The MmcQ/YjbR family DNA-binding protein, a bacterial target, posed a problem of mixed chemistry. Its site combined a helix bearing nonpolar and charged side chains with an N-terminal strand and loops offering hydrogen-bonding groups. A binder had to cover the greasy surface without leaving buried polar groups short of partners.

Target sequence: MNLKCDPAKAEILREIYPAILPGYHMNKRHWNTVILDGSIDAAEIRSMIDDSYVLVVKGLPKTKRPA

Starting design, a 94-residue helical minibinder: SRRMRRAIEALFRRFLRLDDEAARAISELDRLNGPGDHEAAGFALLAIYKVAYLFADVVLGNDYSERMYRRIERALDEAEAALERLEREVERSR

Co-folded model of the target and the binder:
Amino acid sequence: MNLKCDPAKAEILREIYPAILPGYHMNKRHWNTVILDGSIDAAEIRSMIDDSYVLVVKGLPKTKRPA
Amino acid sequence: SRRMRRAIEALFRRFLRLDDEAARAISELDRLNGPGDHEAAGFALLAIYKVAYLFADVVLGNDYSERMYRRIERALDEAEAALERLEREVERSR
Repeated sequence: MNLKCDPAKAEILREIYPAILPGYHMNKRHWNTVILDGSIDAAEIRSMIDDSYVLVVKGLPKTKRPA
Repeated sequence: SRRMRRAIEALFRRFLRLDDEAARAISELDRLNGPGDHEAAGFALLAIYKVAYLFADVVLGNDYSERMYRRIERALDEAEAALERLEREVERSR
């Protein structure tokens, strides 16, 4: 799955986790591809999704953002 | 139950296909319209993240209930609807 990430943090996460690769289809500076092979536990996956969710929402028009 | 676990696992395979399709559609939209924050791509990603949250809750809570199955199924339906809108935007861009 593709997660948006601050560029500095994205680079650090790729160094820590073998299952985290540079964004395959998207801007590699702001995106990571995370392989859901079980090597990263569900709690850490959820935390990474939280961070990405906030960043994706910021890219939406203010009037169309979910609550 | 073992039956409910297998049913939820089938929803996970459906999710993986949907995630792959969305990634391909977003890549195509970036190719056609240039890189950026495309509205339809953003909505598709948020819908996909909602599904992923529910699977994390299943694993962390060991919650293989019919209620959780129905929540995941509804979230997948929403993500498919968001993907359809994204794919229409891709088609409009060609």

All structures and binding outcomes described here were computed, not measured. Each trial made one or more swaps in the best binder so far, called the reference, and was compared with it.

## Trial 1: S27A

S27, on binder helix 1, lay against the target's loop residue H25. S27A was predicted to be neutral for binding and was not kept. Alanine held that contact, while binder D20 gained a hydrogen bond to H25 and binder A23 and R24 settled against it. The serine hydroxyl appeared dispensable.

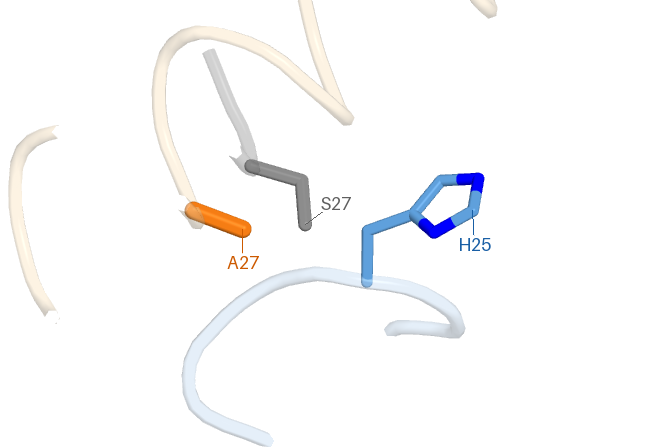
S27A beside target H25, with the old side chain in gray, the new one in orange and target residues in blue. Only one of the repeated predictions is pictured each time, with dashes for its possible hydrogen bonds; the description keeps to bonds found in a majority of the models.

## Trial 2: D57W

D57, on binder helix 2, formed a salt bridge with target R46. Swapping it for tryptophan left predicted affinity as it was, and the reference stood. W57 found no steady partner, and binder Y53 lost its packing on target I49 and its hydrogen bonding to D50. Binder D19 gained a hydrogen bond to the target's M1 backbone, which may have partly compensated.

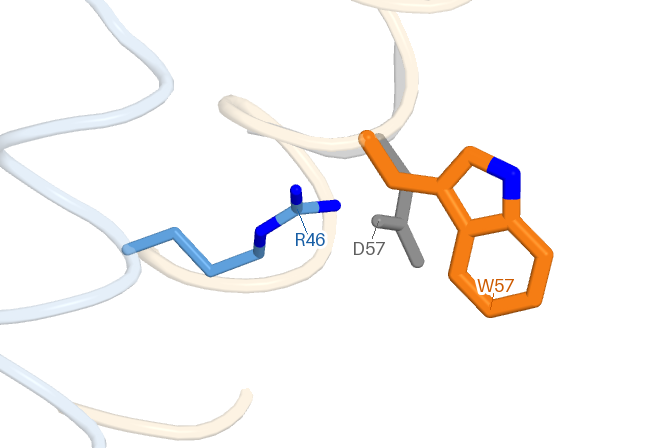
D57W beside target R46.

## Trial 3: L45A

L45, on binder helix 2, rested on target W31 and V56. For L45A, the computed binding verdict was neutral, and leucine stayed. Alanine reached only V56, and binder Y49 lost its hydrogen bond to the target's N2 backbone. Binder D19 bonded to N2 instead and F15 met target M1, possibly offsetting the losses.

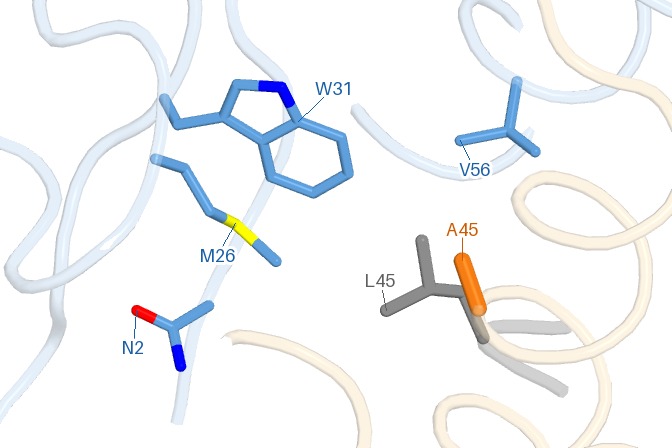
L45A among target N2, M26, W31 and V56.

## Trial 4: F15Y, Y49W and L60I

F15, on binder helix 1, grazed target L36. On helix 2, L60 touched target A42 and A43, while Y49 nestled among target M1, L3, I49, S52, Y53 and V56, hydrogen-bonding to S52 and the N2 backbone. Together, the swaps were predicted to be unfavorable for binding and were dropped.

W49 added target W31 but lost the S52 bond, Y15 packed against target L36, and I60 extended to target R46. Binder D19 and A52 no longer packed against target M1. The larger indole may have disturbed the fit, though no swap was isolated.

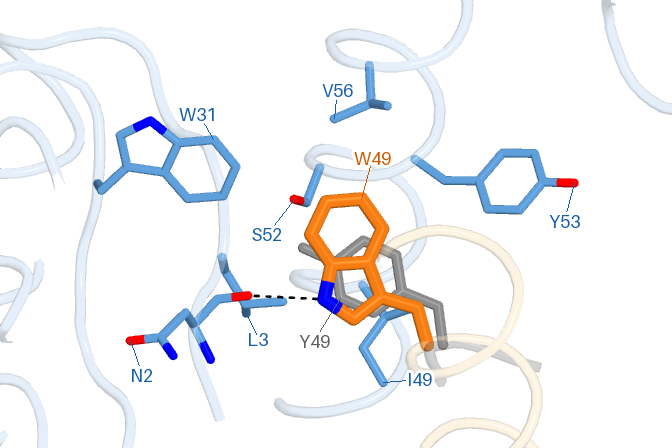
Y49W among target N2, L3, W31, I49, S52, Y53 and V56.

## Trial 5: L46M, Y49F and V59F

Along binder helix 2, L46 covered target Y53, V56, V57 and P66, Y49 filled the pocket between the target's strand and helix, and V59 touched target A42. This combination weakened predicted affinity, so the reference stood.

M46 traded target V56 and V57 for L60, F49 lost target M1 and the tyrosine's hydrogen bonds, and F59 only brushed target A42. Poorer packing along the target helix was a plausible cause, but each swap's share was unresolved.

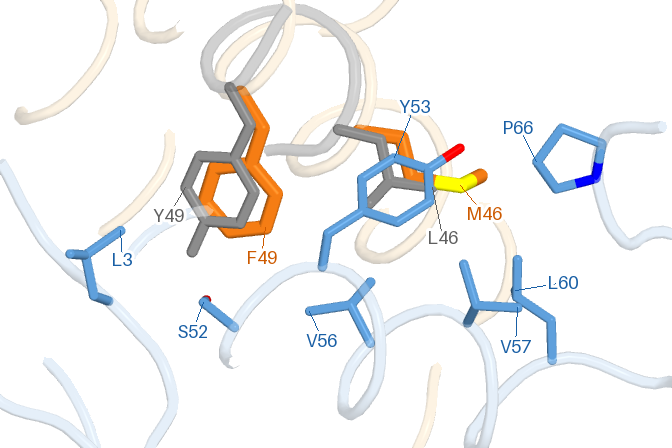
Y49F and L46M among target L3, S52, Y53, V56, V57, L60 and P66.

## Trial 6: F43L

F43, on binder helix 2, lay across target L60 and K64. The modelled binding verdict on F43L was neutral, and it was not adopted. Leucine retained target L60 but gave up K64, suggesting that a smaller nonpolar side chain was enough here.

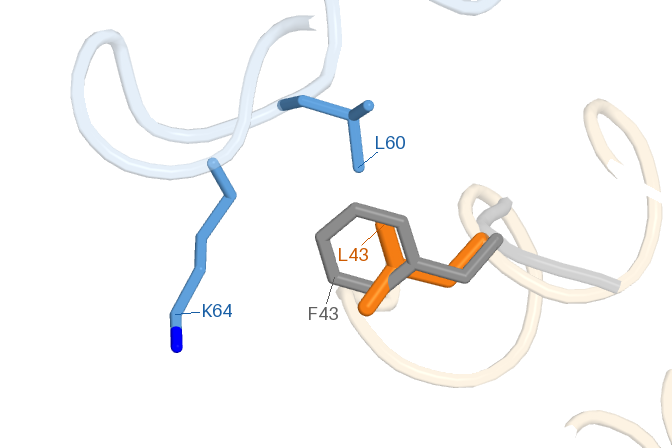
F43L beside target L60 and K64.

## Trial 7: L45R

Binder L45, which contacted target W31 and V56, was swapped for arginine. L45R was computed to be neutral for binding, leaving the reference unchanged. Arginine kept the same partners, probably through the nonpolar stem of its side chain. Together with L45A, this pointed to a tolerant position.

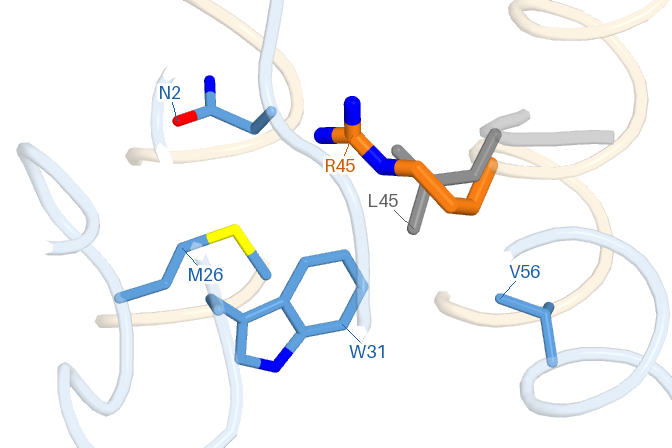
L45R among target N2, M26, W31 and V56.

## Trial 8: Y49F

Made alone, Y49F removed the binder hydroxyl from a residue that hydrogen-bonded to target S52 and the N2 backbone. It left expected affinity as it was and was not carried forward.

The ring kept all of the tyrosine's packing partners, while binder F15 gained target M1, and binder A23 and R24 gained target H25. Ring burial seemed to matter more than the hydroxyl. The loss in trial 5 therefore probably involved L46M, V59F or the combination.

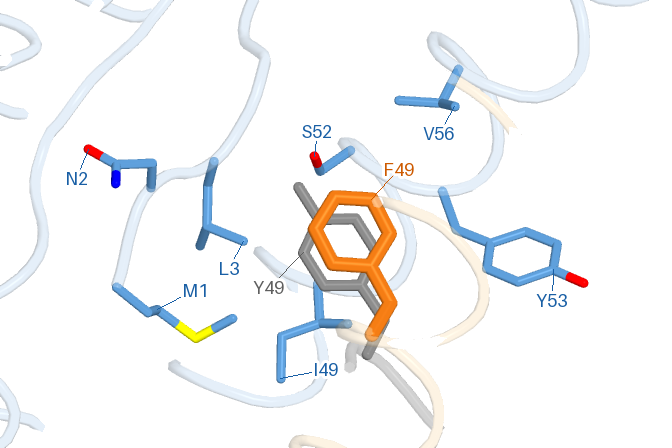
Y49F among target M1, N2, L3, I49, S52, Y53 and V56.

## Trial 9: L16Q

L16, on binder helix 1, made only glancing contact with target L36. For L16Q, the predicted binding verdict was neutral, and the reference stood. Glutamine had no lasting contact with the target, and there had probably been little to lose.

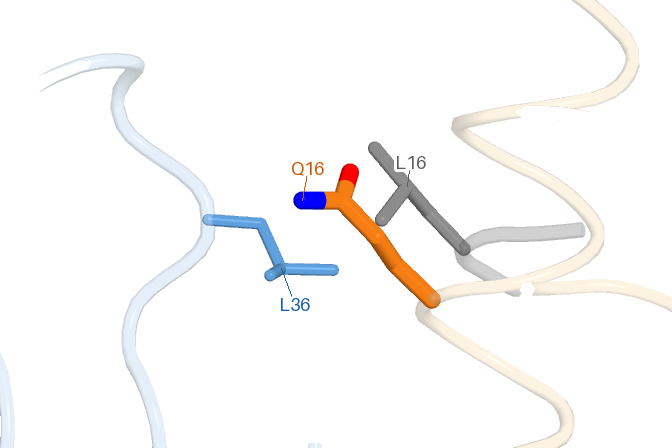
L16Q near target L36.

## Trial 10: A23G

A23, on binder helix 1, sat just within reach of target N2 and H25. A23G was predicted to be favorable for binding, and this design became the reference.

Glycine itself only skirted target N2, H25 and M26. However, binder F15 now packed against target M1 and L36, and binder D19 hydrogen-bonded to the M1 backbone. Glycine usually costs helix stability, but removing the methyl group may have let helix 1 seat more closely.

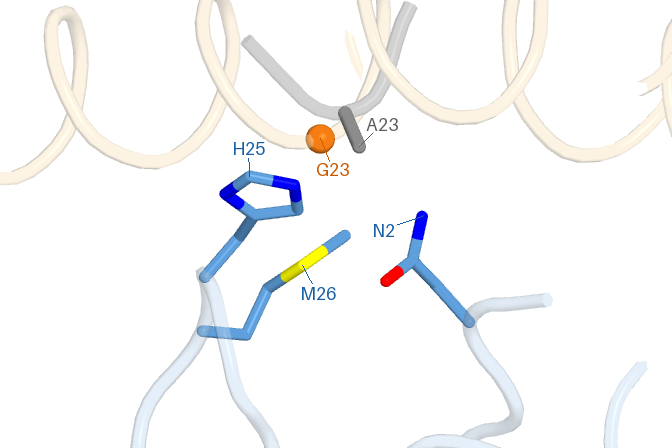
A23G near target N2, H25 and M26.

## Trial 11: L60N

Binder L60 covered target A42 and A43, near the start of the target helix. L60N weakened modelled affinity and was discarded. Asparagine scarcely reached those alanines, and binder F15 lost target M1. A polar amide was probably a poor match for this small nonpolar patch.

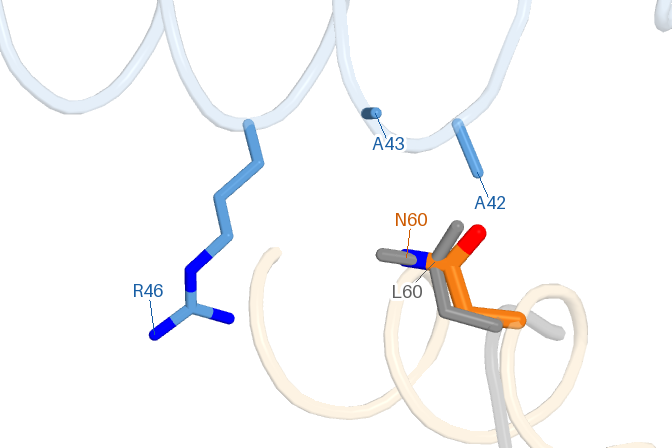
L60N near target A42, A43 and R46.

## Trial 12: F12I, D19Q and G42P

On binder helix 1, F12 leaned on target L36, and D19 packed against target M1 and made backbone hydrogen bonds with M1 and N2. G42, on helix 2, grazed target V56 and L60. The computed binding verdict on these swaps was strongly unfavorable, and none was kept.

The binder could not be placed on the target with confidence, so its contacts could not explain the result. Proline may have distorted helix 2, since it cannot donate a backbone hydrogen bond, but the other swaps could also have contributed.

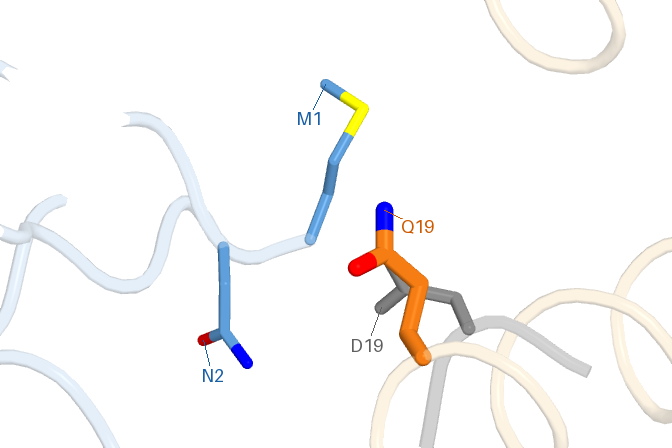
D19Q with target M1 and N2.

## Trial 13: F15L, G23Y and S27N

On binder helix 1, F15 touched target M1 and L36, G23 skirted target N2, H25 and M26, and S27 lay against H25 and hydrogen-bonded to its backbone. The swaps were predicted to be unfavorable for binding, and the reference stood.

Y23 packed against target N2, Y24 and W31 and bonded to the Y24 backbone, while binder N27 shifted to Y24. L15 lost steady contact, and binder D19 and D20 lost hydrogen bonds to target M1, N2 and H25. The bulky tyrosine may have won its contacts by displacing its neighbours, although it was not tested alone.

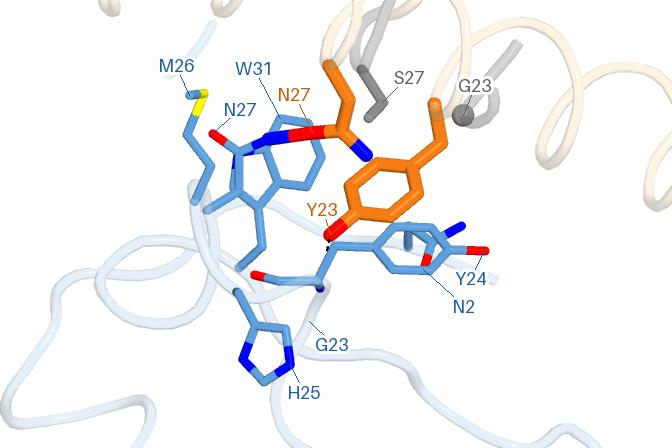
G23Y and S27N near target N2, Y24, H25, M26 and W31.

## Trial 14: S27G, Y49F and A56L

Binder S27 engaged target H25, Y49 occupied the pocket beside target L3 and S52, and A56, on helix 2, hardly reached target A42 and R46. These swaps improved predicted affinity, and all three entered the reference.

L56 packed against target A42, I45 and R46. F49 kept the pocket filled without hydrogen bonds, and G27 only brushed target H25 and M26. A few contacts lapsed elsewhere, including binder F15 with target L36. Since Y49F alone had been neutral, the gain plausibly came from leucine filling a gap, glycine making room for the target loop, or both.

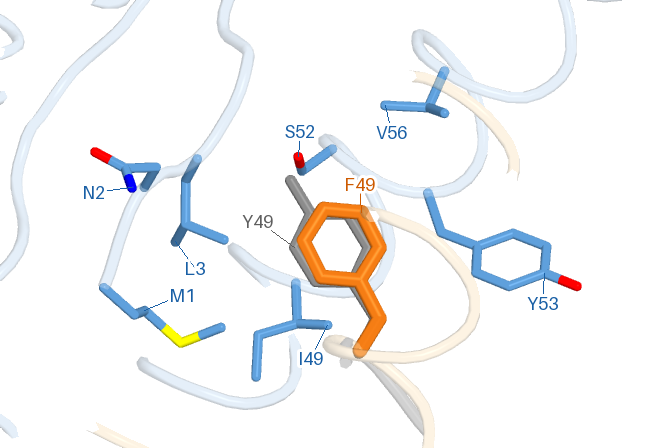
Y49F surrounded by target M1, N2, L3, I49, S52, Y53 and V56.

## Trial 15: D30E

D30, on binder helix 1, made marginal contact with target N27. For D30E, the modelled binding verdict was favorable, and the swap joined the reference.

Glutamate packed against target M26 and N27 and hydrogen-bonded to the N27 backbone and the side chains of N27 and W31. Binder E39 also picked up target P61. With the charge unchanged, the likely explanation was reach: an extra methylene brought the carboxylate to the target's hydrogen-bond donors.

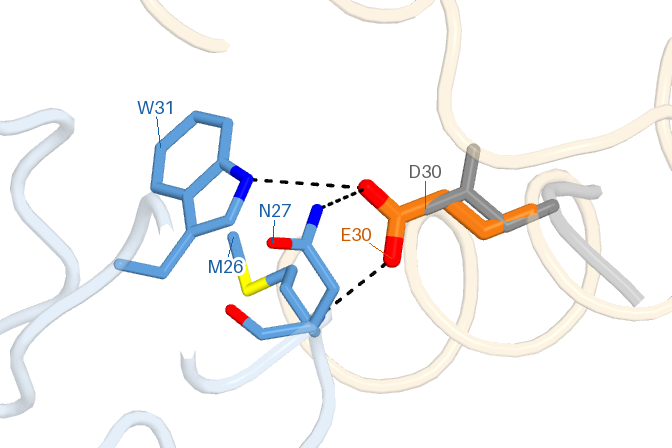
D30E beside target M26, N27 and W31.

## Trial 16: L16D, R24E and F43Y

On binder helix 1, L16 grazed target L36 and R24 rested on target H25, while F43 on helix 2 spanned target L60 and K64. The swaps were predicted to be highly unfavorable for binding and were dropped.

D16 had no steady partner, E24 still touched target H25, and Y43 kept only target L60. These modest contact changes did not explain so large a loss. Added negative charge near binder D19 and D20 was one possible cause.

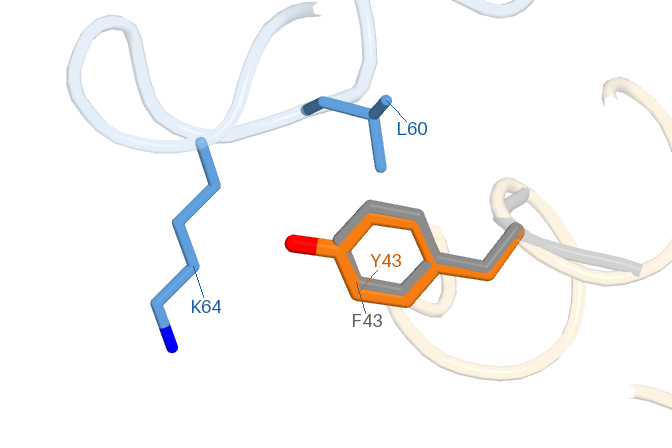
F43Y beside target L60 and K64.

## Trial 17: L16Q, E30D and F43H

Binder L16 lay at the edge of target L36, E30 hydrogen-bonded to target N27 and W31, and F43 covered target L60 and K64. The combination greatly weakened computed affinity, and the reference stood.

Neither Q16 nor D30 held a steady contact. H43 touched target L60 and bonded to the K64 backbone, while binder E39 lost target P61. Given trials 9 and 15, shortening E30 was a likelier cause than L16Q, with the effect of F43H unresolved.

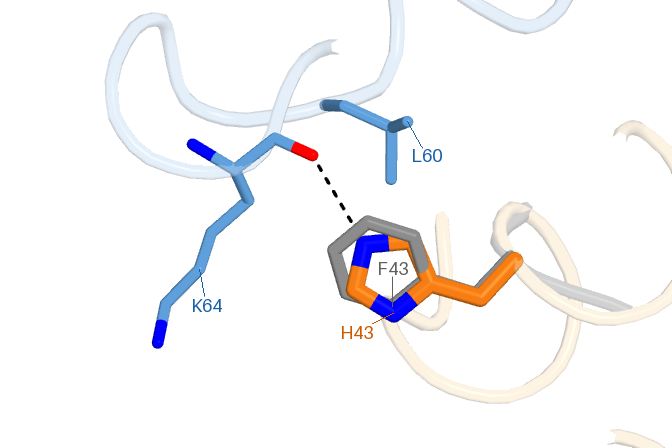
F43H beside target L60 and K64.

## Trial 18: L60A

In this reference, binder L60 packed only against target A42. The predicted binding verdict on L60A was neutral, and leucine stayed. Alanine made no steady contact. The contrast with L60N might mean that a polar group cost more than a missing contact, or that binder L56 now covered A42 well enough.

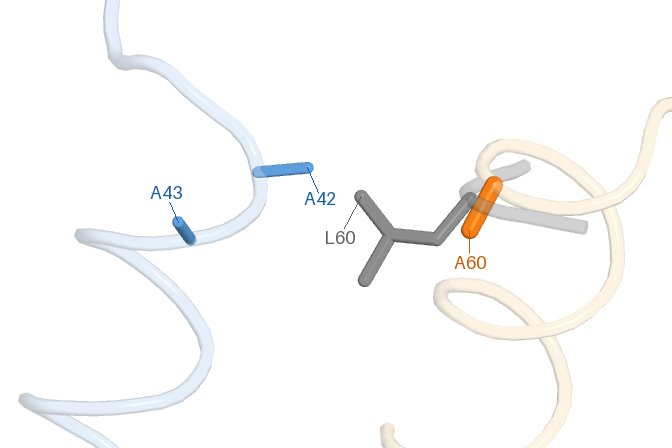
L60A near target A42 and A43.

## Trial 19: E30R, F43L and L60Y

Binder E30 engaged target M26, N27 and W31, F43 lay on target L60 and K64, and binder L60 touched target A42. The swaps were computed to be strongly unfavorable for binding and were not kept.

R30 found no stable partner, and binder D19 lost a hydrogen bond to target N2. L43 retained target L60, while Y60 covered target A42 and A43 and bonded to the A43 backbone. Arginine cannot replace glutamate as a hydrogen-bond acceptor, which made E30R the leading suspect, though it was not isolated.

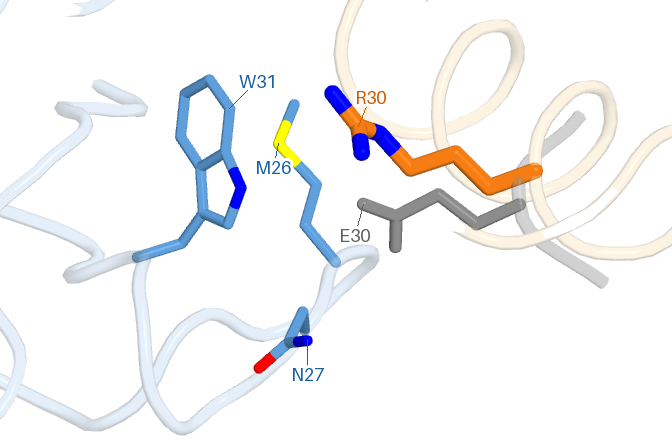
E30R near target M26, N27 and W31.

## The final design

The best design was the reference from trial 15, carrying A23G, S27G, D30E, Y49F and A56L. It was predicted to bind far better than the starting design, and its interface was modelled with confidence.

Final sequence: SRRMRRAIEALFRRFLRLDDEAGRAIGELERLNGPGDHEAAGFALLAIFKVAYLFLDVVLGNDYSERMYRRIERALDEAEAALERLEREVERSR

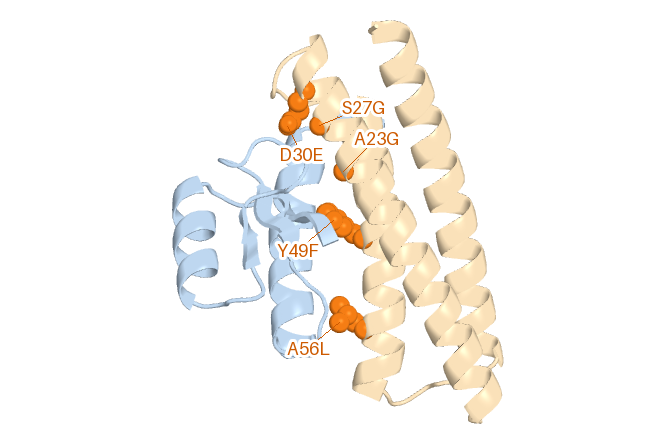
The final complex, with the target in pale blue, the binder in pale orange and side chains that differ from the start as orange spheres.

## What the target wants from a binder

The predictions favored a nonpolar face on binder helix 2. An aromatic ring at 49, either phenylalanine or tyrosine, filled the pocket lined by target M1, L3, I49, S52, Y53 and V56. Binder L46 and L56 extended this packing along the target helix, although neither position was changed alone. Around that core, binder Y53 hydrogen-bonded to target D50, and binder D37, E39 and D57 paired with target K4, K64 and R46, respectively.

On helix 1, the predictions favored little bulk opposite the target's H25 loop and a long acidic side chain opposite N27 and W31. Glycine at 23 and glutamate at 30 had the clearest support, each from a single swap, whereas glycine at 27 arrived in a group. Binder F12, F15, D19 and D20 completed this face against target L36, M1, N2 and H25.

Binder positions 16, 43, 45 and 57 tolerated the single swaps tried, and 60 accepted alanine with L56 present. The predictions argued against asparagine at 60 and against shortening E30 to aspartate. On the weaker evidence of combined swaps, they also discouraged arginine at 30, a large ring at 23, tryptophan at 49, proline within helix 2 and added acidic residues at 16 and 24.